The target is an anti-sigma factor antagonist from Micromonosporaceae: MQVSVIGNPDDTVVVTVRGDLDDGSDTVLGTTLEQVLDRPAPRVVVDVSGIGFCDSTGLRSFVAGHERARDAGGWLRLAAPGDQLSGLLRVAGLDEVLDVRPSVADALATGTDL

The starting binder is an antibody Fv: VH: QVQLQESGPGLVKPSETLSLTCTVSGFSISRYRWHWVRQAPGKGLEWLGVINGTGNPKYNTPFTSRLTISVDTSKNQFSLKLSSVTAADTAVYYCARSYLIVFDHWGQGTLVTVSS VL: EIVLTQSPDFQSVTPKEKVTITCRASQSVIFLLHWYQQKPDQSPKLLIKHADELQSGIPSRFSGSGSGTDFTLTINSLEAEDAATYYCQQSFRNRFTFGQGTKLEIK

Computed backbone of the complex, before any changes:
């Protein structure tokens, strides 16, 4: 699993995740999200288009990241989930509570709505 | 910090409508999800429903036909109306805030008794 | 509908003992299981979220574990102030149900 971080001129950060999120691989994502969210009013887009498989441990990282962003007065958006991740979010009921967007462009363009 | 306070009549007659208001202070009601939970005397907790800051409610299945939850953002309040009450609706009613999917703040609760 | 069954319903305990309360879900709720403490005449208080995450301000003698259908709340070295009723709550599929409660009393 690979995680990369790109900062944008408007202070929005894009975290790109590629590979699978399961028992052994979610620590890198969790640590990365902790770091990028450790600021006032963070604005983070997580590009999940490269995730092939995500289990419940991967979902925990997204929930934790969302909570931390909201606590700091900012937001975290998941962009471009594939079919497996979208299905998992829906089954868990997290698609109604997490901020899920169809593309990175959409996640960046929708602004700062809380 | 964030505080929730239930208010409303403590006594309601059978077949009438139970009406409660939760006043939220210290935080904008538009940013979170807001719940009603009740507890009959000597019994456990029962979730009734939730509303978000844009006024979109979701109800627990047994209450779908009798329960209305609404929000008034100008007063920073949300409310519950439960129609056609019986003695089985006697309970302590709590309002609560969820942060995502957990109830992290609760009101102190208000007892509502359904009795002739 | 997801039913949460707690065990035991009631337990009389001695201070400094280790206490274990279980919660079983009728179907998998993955990690979406949370624990609350309710003292007499008080509103519930969140202890553990997401199966095993200790809420800020809660003493470290409380811990949670489990996933799927079987979950445990543990109190290491029970204190007198821990006498209360404990509830598990699930949030799977954006639906909210509580276990029936476990009452702990101090001997």
């Amino acid at each position: 699993m690979q995680v990369s971080v790109i900062g944008n001129p408007d202070d929005t950060v894009v975290v790109t995740v590629r590979g699978d999120l399961d028992d052994g691989s979610d620590t890198v994502l969790g640590t990365t999200l902790e770091q990028v969210l450790d600021r006032p009013a963070p604005r983070v887009v997580v590009d999940v288009s490269g995730i092939g498989f995500c289990d419940s441990t991967g979902l925990r990282s997204f929930v934790a990241g969302h909570e931390r962003a909201r606590d700091a007065g900012g937001w975290l958006r998941l962009a471009a989930p594939g079919d497996q991740l979208s299905g998992l979010l829906r089954v868990a009921g997290l698609d109604e509570v997490l901020d899920v967007r169809p593309s990175v462009a959409d996640a960046l363009a929708t602004g700062t709505d809380l | 910090q964030v505080q929730l306070q239930e208010s409303g009549p403590g006594l309601v007659k059978p077949s009438e409508t139970l009406s409660l208001t939760c006043t939220v202070s210290g935080f904008s009601i538009s940013r979170y999800r807001w719940h009603w939970v009740r507890q009959a005397p000597g019994k456990g907790l029962e979730w009734l429903g939730v509303i978000n800051g844009t006024g979109n409610p979701k109800y627990n299945t047994p209450f779908t036909s009798r329960l209305t939850i609404s929000v008034d953002t100008s007063k920073n309040q949300f409310s519950l109306k439960l129609s056609s009450v019986t003695a089985a609706d006697t309970a302590v009613y709590y309002c609560a805030r969820s942060y995502l999917i957990v109830f992290d703040h609760w009101g102190q609760g208000t007892l509502v008794t359904v009795s002739s | 509908e997801i039913v949460l069954t707690q065990s035991p319903d009631f337990q009389s305990v001695t201070p400094k003992e280790k206490v274990t309360i279980t919660c079983r879900a009728s179907q998998s709720v993955i990690f979406l299981l949370h624990w609350y403490q309710q003292k007499p005449d008080q509103s519930p208080k969140l202890l553990i979220k997401h199966a095993d995450e200790l809420q800020s301000g809660i003493p470290s003698r409380f811990s949670g574990s489990g996933s799927g259908t079987d979950f445990t709340l543990t109190i290491n070295s029970l204190e007198a102030e821990d006498a209360a009723t404990y509830y598990c709550q699930q949030s799977f599929r954006n639906r909210f149900t509580f276990g029936q409660g476990t009452k702990l009393e101090i001997k």

The site is mostly helical. It combines a nonpolar surface, including Leu59, Val63, Val91, Ala92 and Val97, with the charged residues Arg60, Glu67, Arg70, Asp71 and Glu96. Target residues have no prefix, while antibody residues carry H: or L: for the heavy or light chain and are numbered sequentially along it. All structures and binding effects here come from computation, and only experiments could confirm them.

Round 1 puts glutamate in place of both L:His50 and L:Ala51 in CDR-L2. The histidine makes a backbone hydrogen bond with Arg60 and another hydrogen bond to Glu67, while the alanine has no consistent contact. The variant is predicted to bind more weakly and is set aside. No reliable pose emerges, though two added negative charges near Glu67 could be repulsive.

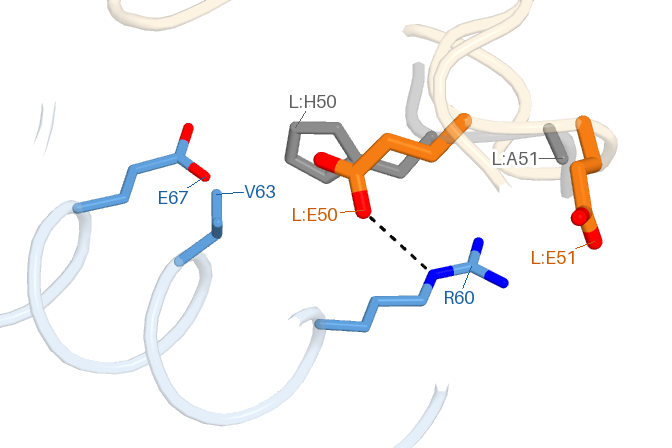
Glutamates in place of L:His50 and L:Ala51 near Arg60, Val63 and Glu67, with old side chains gray, new ones orange and target residues blue. These views use one predicted model apiece and draw its polar contacts as dashes; the discussion ignores those that don't recur across predictions.

Round 2 tries tryptophan in place of L:Asp52, which forms a salt bridge from the same loop to Arg60. Predicted binding is reduced. The new contacts are uncertain, but a bulky neutral ring cannot supply the charge that paired with the arginine.

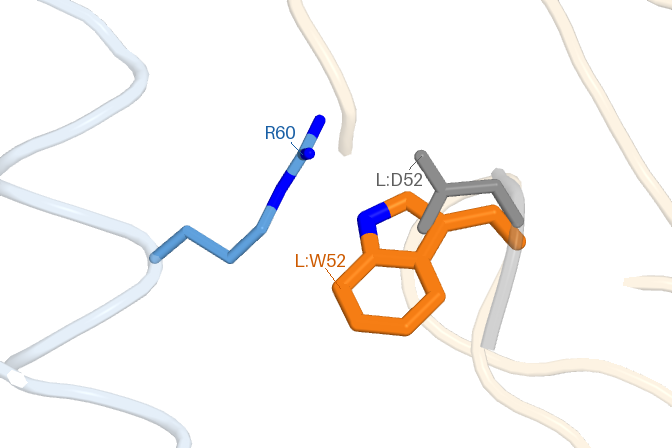
Tryptophan in place of L:Asp52, beside Arg60.

Round 3 puts tyrosine in place of L:Phe31, a CDR-L1 residue nestled against Ser56, Leu59, Arg60 and Val63. This is predicted to diminish binding sharply, and the complex cannot be modelled with confidence. The only addition is a hydroxyl, which may lack room or be costly to bury against nonpolar side chains.

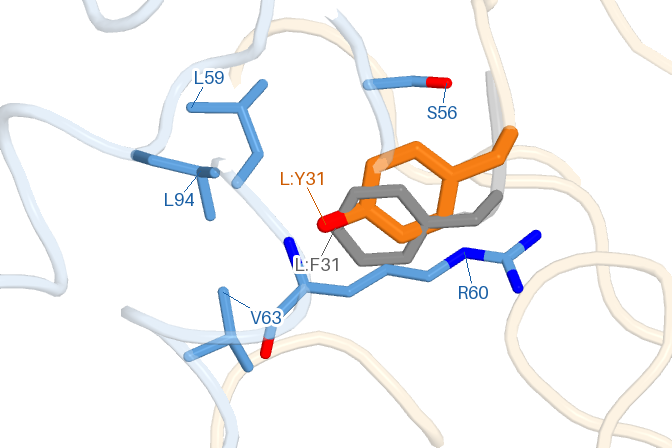
Tyrosine in place of L:Phe31, among Ser56, Leu59, Arg60, Val63 and Leu94.

Round 4 tests tryptophan in place of H:Tyr99 in CDR-H3. The tyrosine lies against Glu67, Arg70 and Asp71, hydrogen bonding to Asp71 and the backbone of Glu67. The variant is predicted to bind more weakly. Its placement is unclear, but the larger ring may be unable to reproduce the tyrosine's fit.

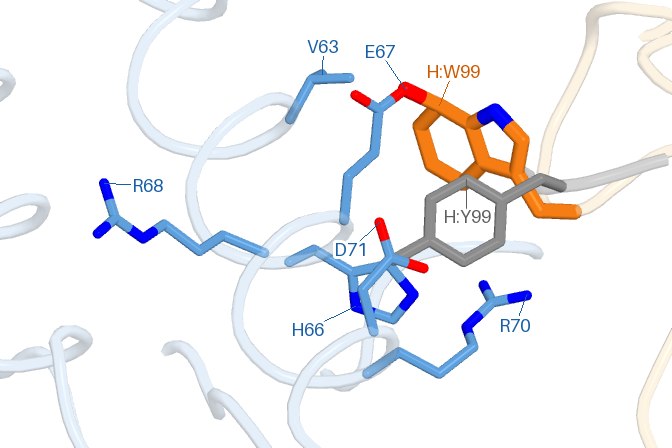
Tryptophan in place of H:Tyr99, near His66, Glu67, Arg70 and Asp71.

Round 5 combines tyrosine in place of H:Leu100 with glycine in place of L:Lys49. The CDR-H3 leucine touches Val63, His66, Glu67 and Val97, and the framework lysine forms a salt bridge with Glu67. Predicted binding is reduced, with no dependable structure to inspect. Crowding by the ring, loss of the charge pair or both could be responsible.

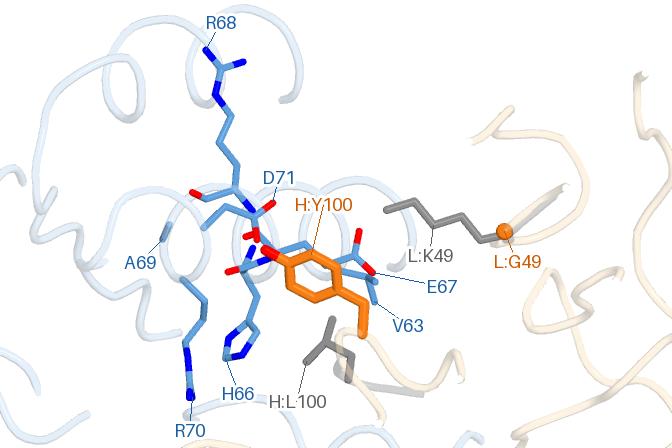
Tyrosine in place of H:Leu100 and glycine in place of L:Lys49, laid onto the earlier design's pose near Val63, His66 and Glu67.

Round 6 puts glutamate in place of L:Asp52, the partner of Arg60. The substitution is predicted to diminish binding and leaves the pose unresolved. Because glutamate keeps the charge and adds one methylene, side-chain length seems to matter here.

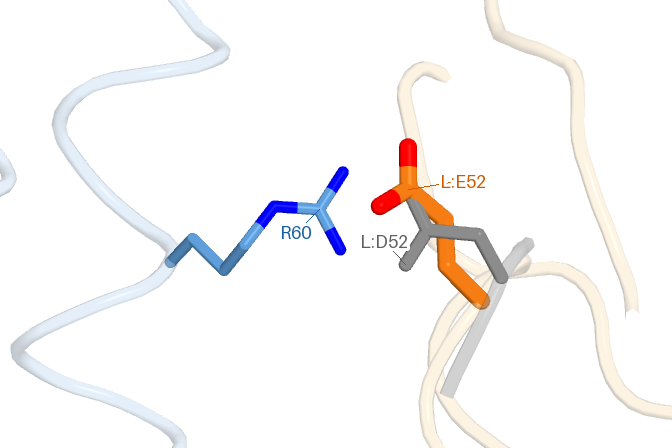
Glutamate in place of L:Asp52, beside Arg60.

Round 7 tries isoleucine in place of L:Leu32, a CDR-L1 residue that only grazes Ala92. This variant is predicted to bind more weakly. It yields no trustworthy pose, and so light an original contact does not explain the loss.

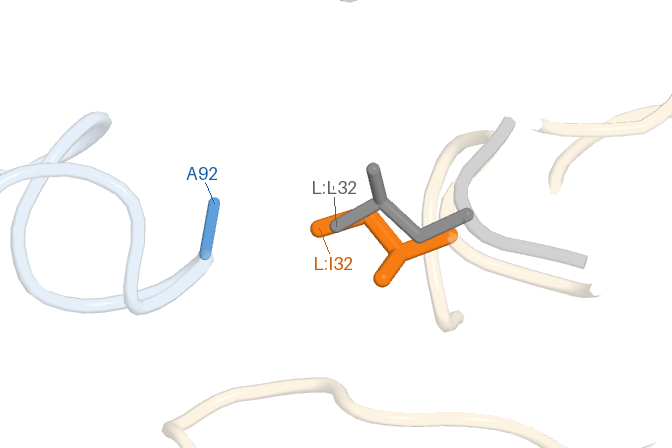
Isoleucine in place of L:Leu32, near Ala92.

Round 8 pairs proline in place of H:Leu100 with serine in place of L:Asp52, altering the leucine that sits by Val63 and Val97 and the aspartate that pairs with Arg60. Predicted binding is reduced, so the starting antibody remains the best design so far. The new geometry is uncertain. Proline may distort CDR-H3 and serine gives up a charge, but their effects cannot be separated.

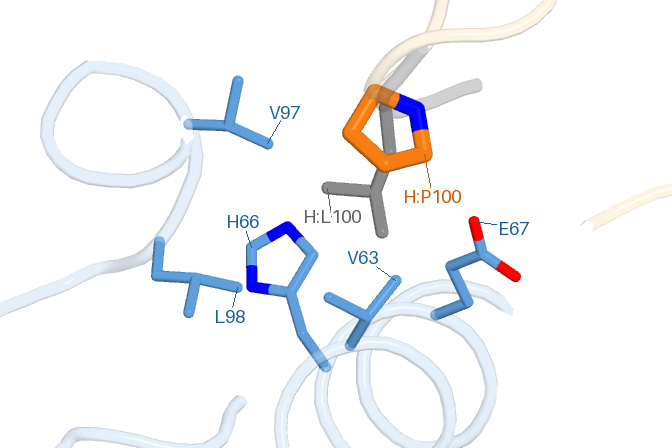
Proline in place of H:Leu100, near Val63, His66, Glu67 and Val97.

Round 9 puts aspartate in place of H:Tyr32, a CDR-H1 residue that just brushes Arg70. The variant is predicted to bind far more tightly and becomes the best design so far. The aspartate forms a salt bridge with Arg70. Elsewhere, L:Arg93 gains packing and a backbone hydrogen bond with Val91, while H:Arg31 loses its backbone hydrogen bond to Arg70 and H:Tyr99 its packing against Asp71. With H:Arg31 and now H:Arg97 close to Arg70, a negative charge probably helps offset a cluster of positive ones.

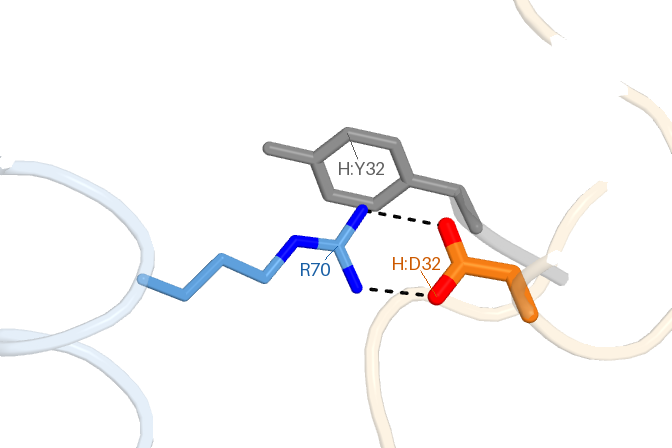
Aspartate in place of H:Tyr32, beside Arg70.

Round 10 tests phenylalanine in place of H:Tyr99, which still touches Glu67 and Arg70 and hydrogen bonds to Asp71 and the Glu67 backbone. Predicted binding is greatly reduced. The new ring rests against all three residues but makes neither hydrogen bond, and L:Arg93 loses its hold on Val91. The hydroxyl appears important in this design, whether through its own bonds or through how it seats the antibody.

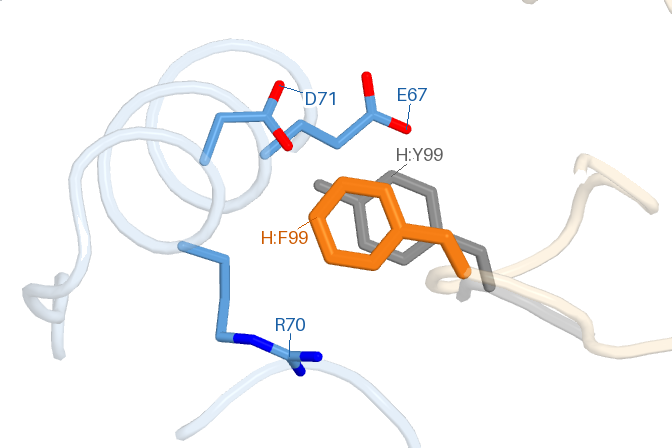
Phenylalanine in place of H:Tyr99, with Glu67, Arg70 and Asp71.

Round 11 puts glycine in place of L:Arg93 in CDR-L3. The arginine leans on Val91, and its backbone hydrogen bonds to the backbones of Val91 and Ala92. The substitution is predicted to boost binding and is carried forward. Glycine keeps only the bond to Ala92, while H:Ile101 gains contact with Val97 and L:Leu32 loses contact with Ala92. This position may work mainly through its backbone, with glycine letting the interface settle differently.

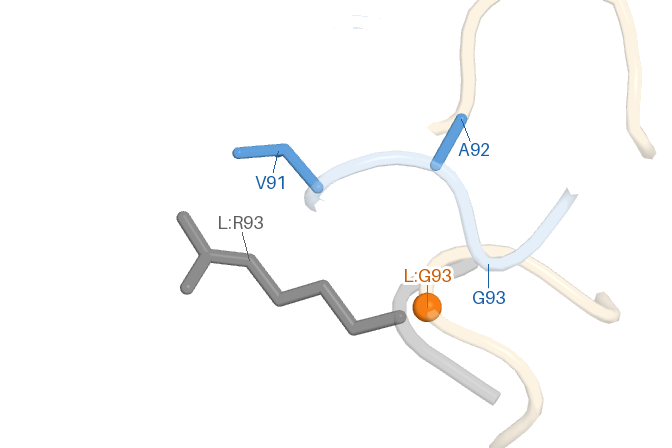
Glycine in place of L:Arg93, near the target's Val91, Ala92 and Gly93.

Round 12 combines valine in place of L:Ile30, which touches Ser56 from CDR-L1, with leucine in place of L:Arg95, a CDR-L3 residue with no lasting target contact. The variant is predicted to bind more weakly than the best design so far. Valine still reaches Ser56 and leucine makes no consistent contact, so the contacts leave the loss unexplained.

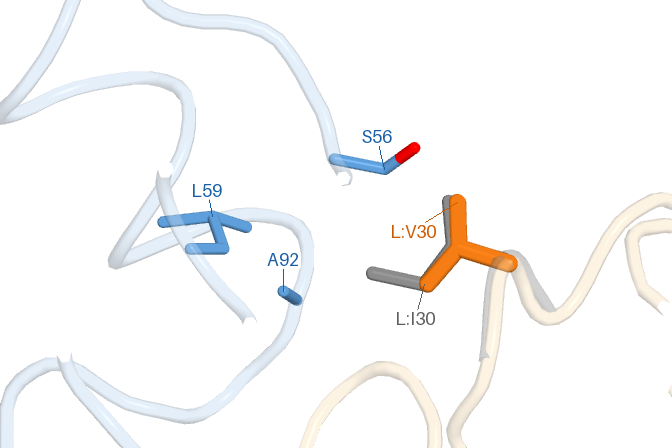
Valine in place of L:Ile30, near Ser56, Leu59 and Ala92.

Round 13 brings histidine in place of H:Arg33 in CDR-H1 and methionine in place of L:Asn94 in CDR-L3. The arginine forms a salt bridge with Glu96, and the asparagine hydrogen bonds to Glu96 and touches Gly93. Predicted binding is improved, and both substitutions are kept. Each new side chain rests against Glu96, suggesting that packing can serve here in place of polar bonds. H:Phe27 gains contact with Arg70, H:Tyr99 with His66 and H:Leu100 with Val63, which L:His50 no longer touches. H:Tyr99 also loses its hydrogen bonds, so those bonds may not be the whole reason tyrosine suits that position.

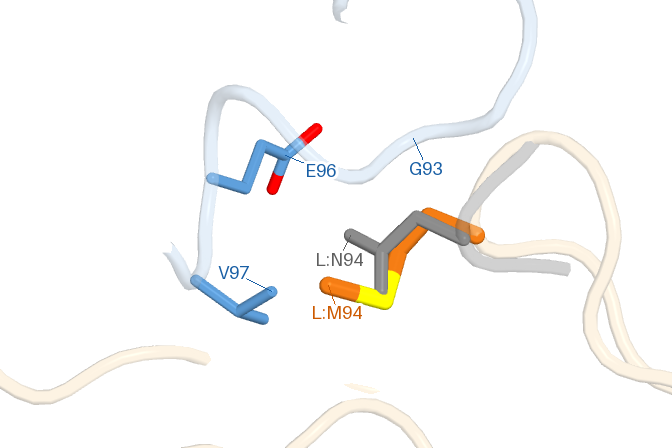
Methionine in place of L:Asn94, near the target's Gly93, Glu96 and Val97.

Round 14 tries tryptophan in place of L:His50 and methionine in place of L:Gly93, residues that make backbone hydrogen bonds with Arg60 and Ala92, respectively. Together they are predicted to diminish binding, and neither is kept. Both bonds survive, the tryptophan meets Val63 and Glu67, and L:Leu32 regains Ala92, but H:Leu100 loses Val63. The large ring may displace that leucine, or CDR-L3 may miss the flexibility of glycine.

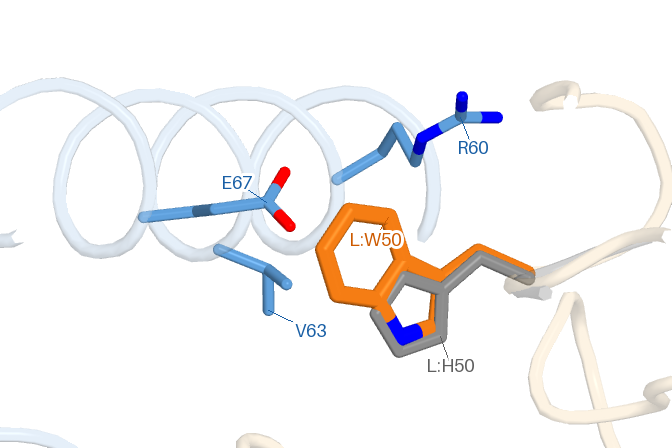
Tryptophan in place of L:His50, near Arg60, Val63 and Glu67.

Round 15 puts asparagine back in place of L:Met94, which lies against Glu96. The variant is predicted to bind much more weakly, even though asparagine restores the hydrogen bond to Glu96. This isolates the value of methionine when H:His33 is present. Its packing may be worth more than a polar bond that must compete with water.

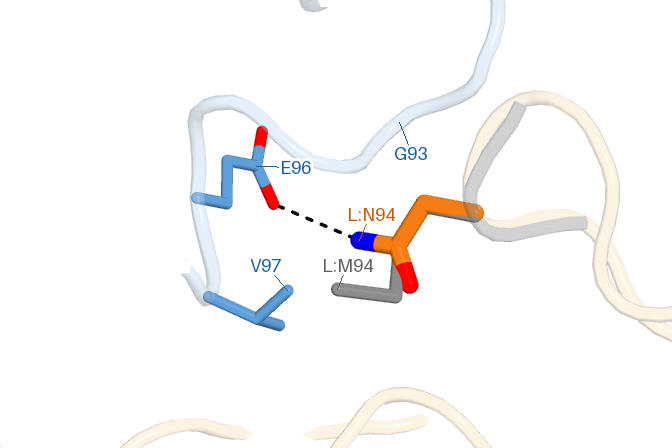
Asparagine in place of L:Met94, near the target's Gly93, Glu96 and Val97.

The best design overall comes from round 13 and is predicted to bind far more tightly than the start, with a confidently modelled interface. It carries aspartate in place of H:Tyr32, histidine in place of H:Arg33, glycine in place of L:Arg93 and methionine in place of L:Asn94.

Its sequence is: VH: QVQLQESGPGLVKPSETLSLTCTVSGFSISRDHWHWVRQAPGKGLEWLGVINGTGNPKYNTPFTSRLTISVDTSKNQFSLKLSSVTAADTAVYYCARSYLIVFDHWGQGTLVTVSS VL: EIVLTQSPDFQSVTPKEKVTITCRASQSVIFLLHWYQQKPDQSPKLLIKHADELQSGIPSRFSGSGSGTDFTLTINSLEAEDAATYYCQQSFGMRFTFGQGTKLEIK

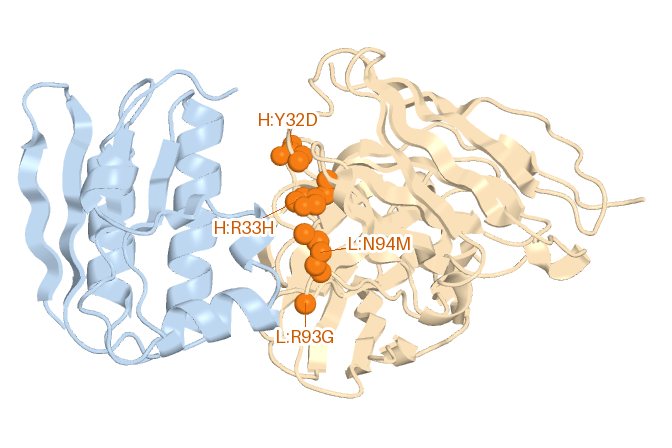
The whole final complex, with the target pale blue, the antibody pale orange and the side chains that differ from the start as orange spheres.

For this target, the predictions favor short acidic side chains facing the arginines: H:Asp32 at Arg70 and L:Asp52 at Arg60. The modelled interface also retains lysines opposite the glutamates, L:Lys49 at Glu67 and H:Lys58 at Glu96. Nonpolar packing comes from L:Phe31 and H:Leu100 around Val63, H:Ile101 at Leu94 and Val97, and L:Phe92 at Val91 and Ala92. Tyrosine is the preferred ring at H:99, glycine suits the backbone contact at L:93, and methionine at L:94, together with H:His33, suits the surface of Glu96.

The predictions argue most strongly against adding a hydroxyl to L:Phe31, removing one from H:Tyr99 or returning L:Met94 to asparagine. They also disfavor lengthening L:Asp52, and every variant that introduces a tryptophan is predicted to bind more weakly. At this site, a close match of size and charge appears to count for more than added bulk.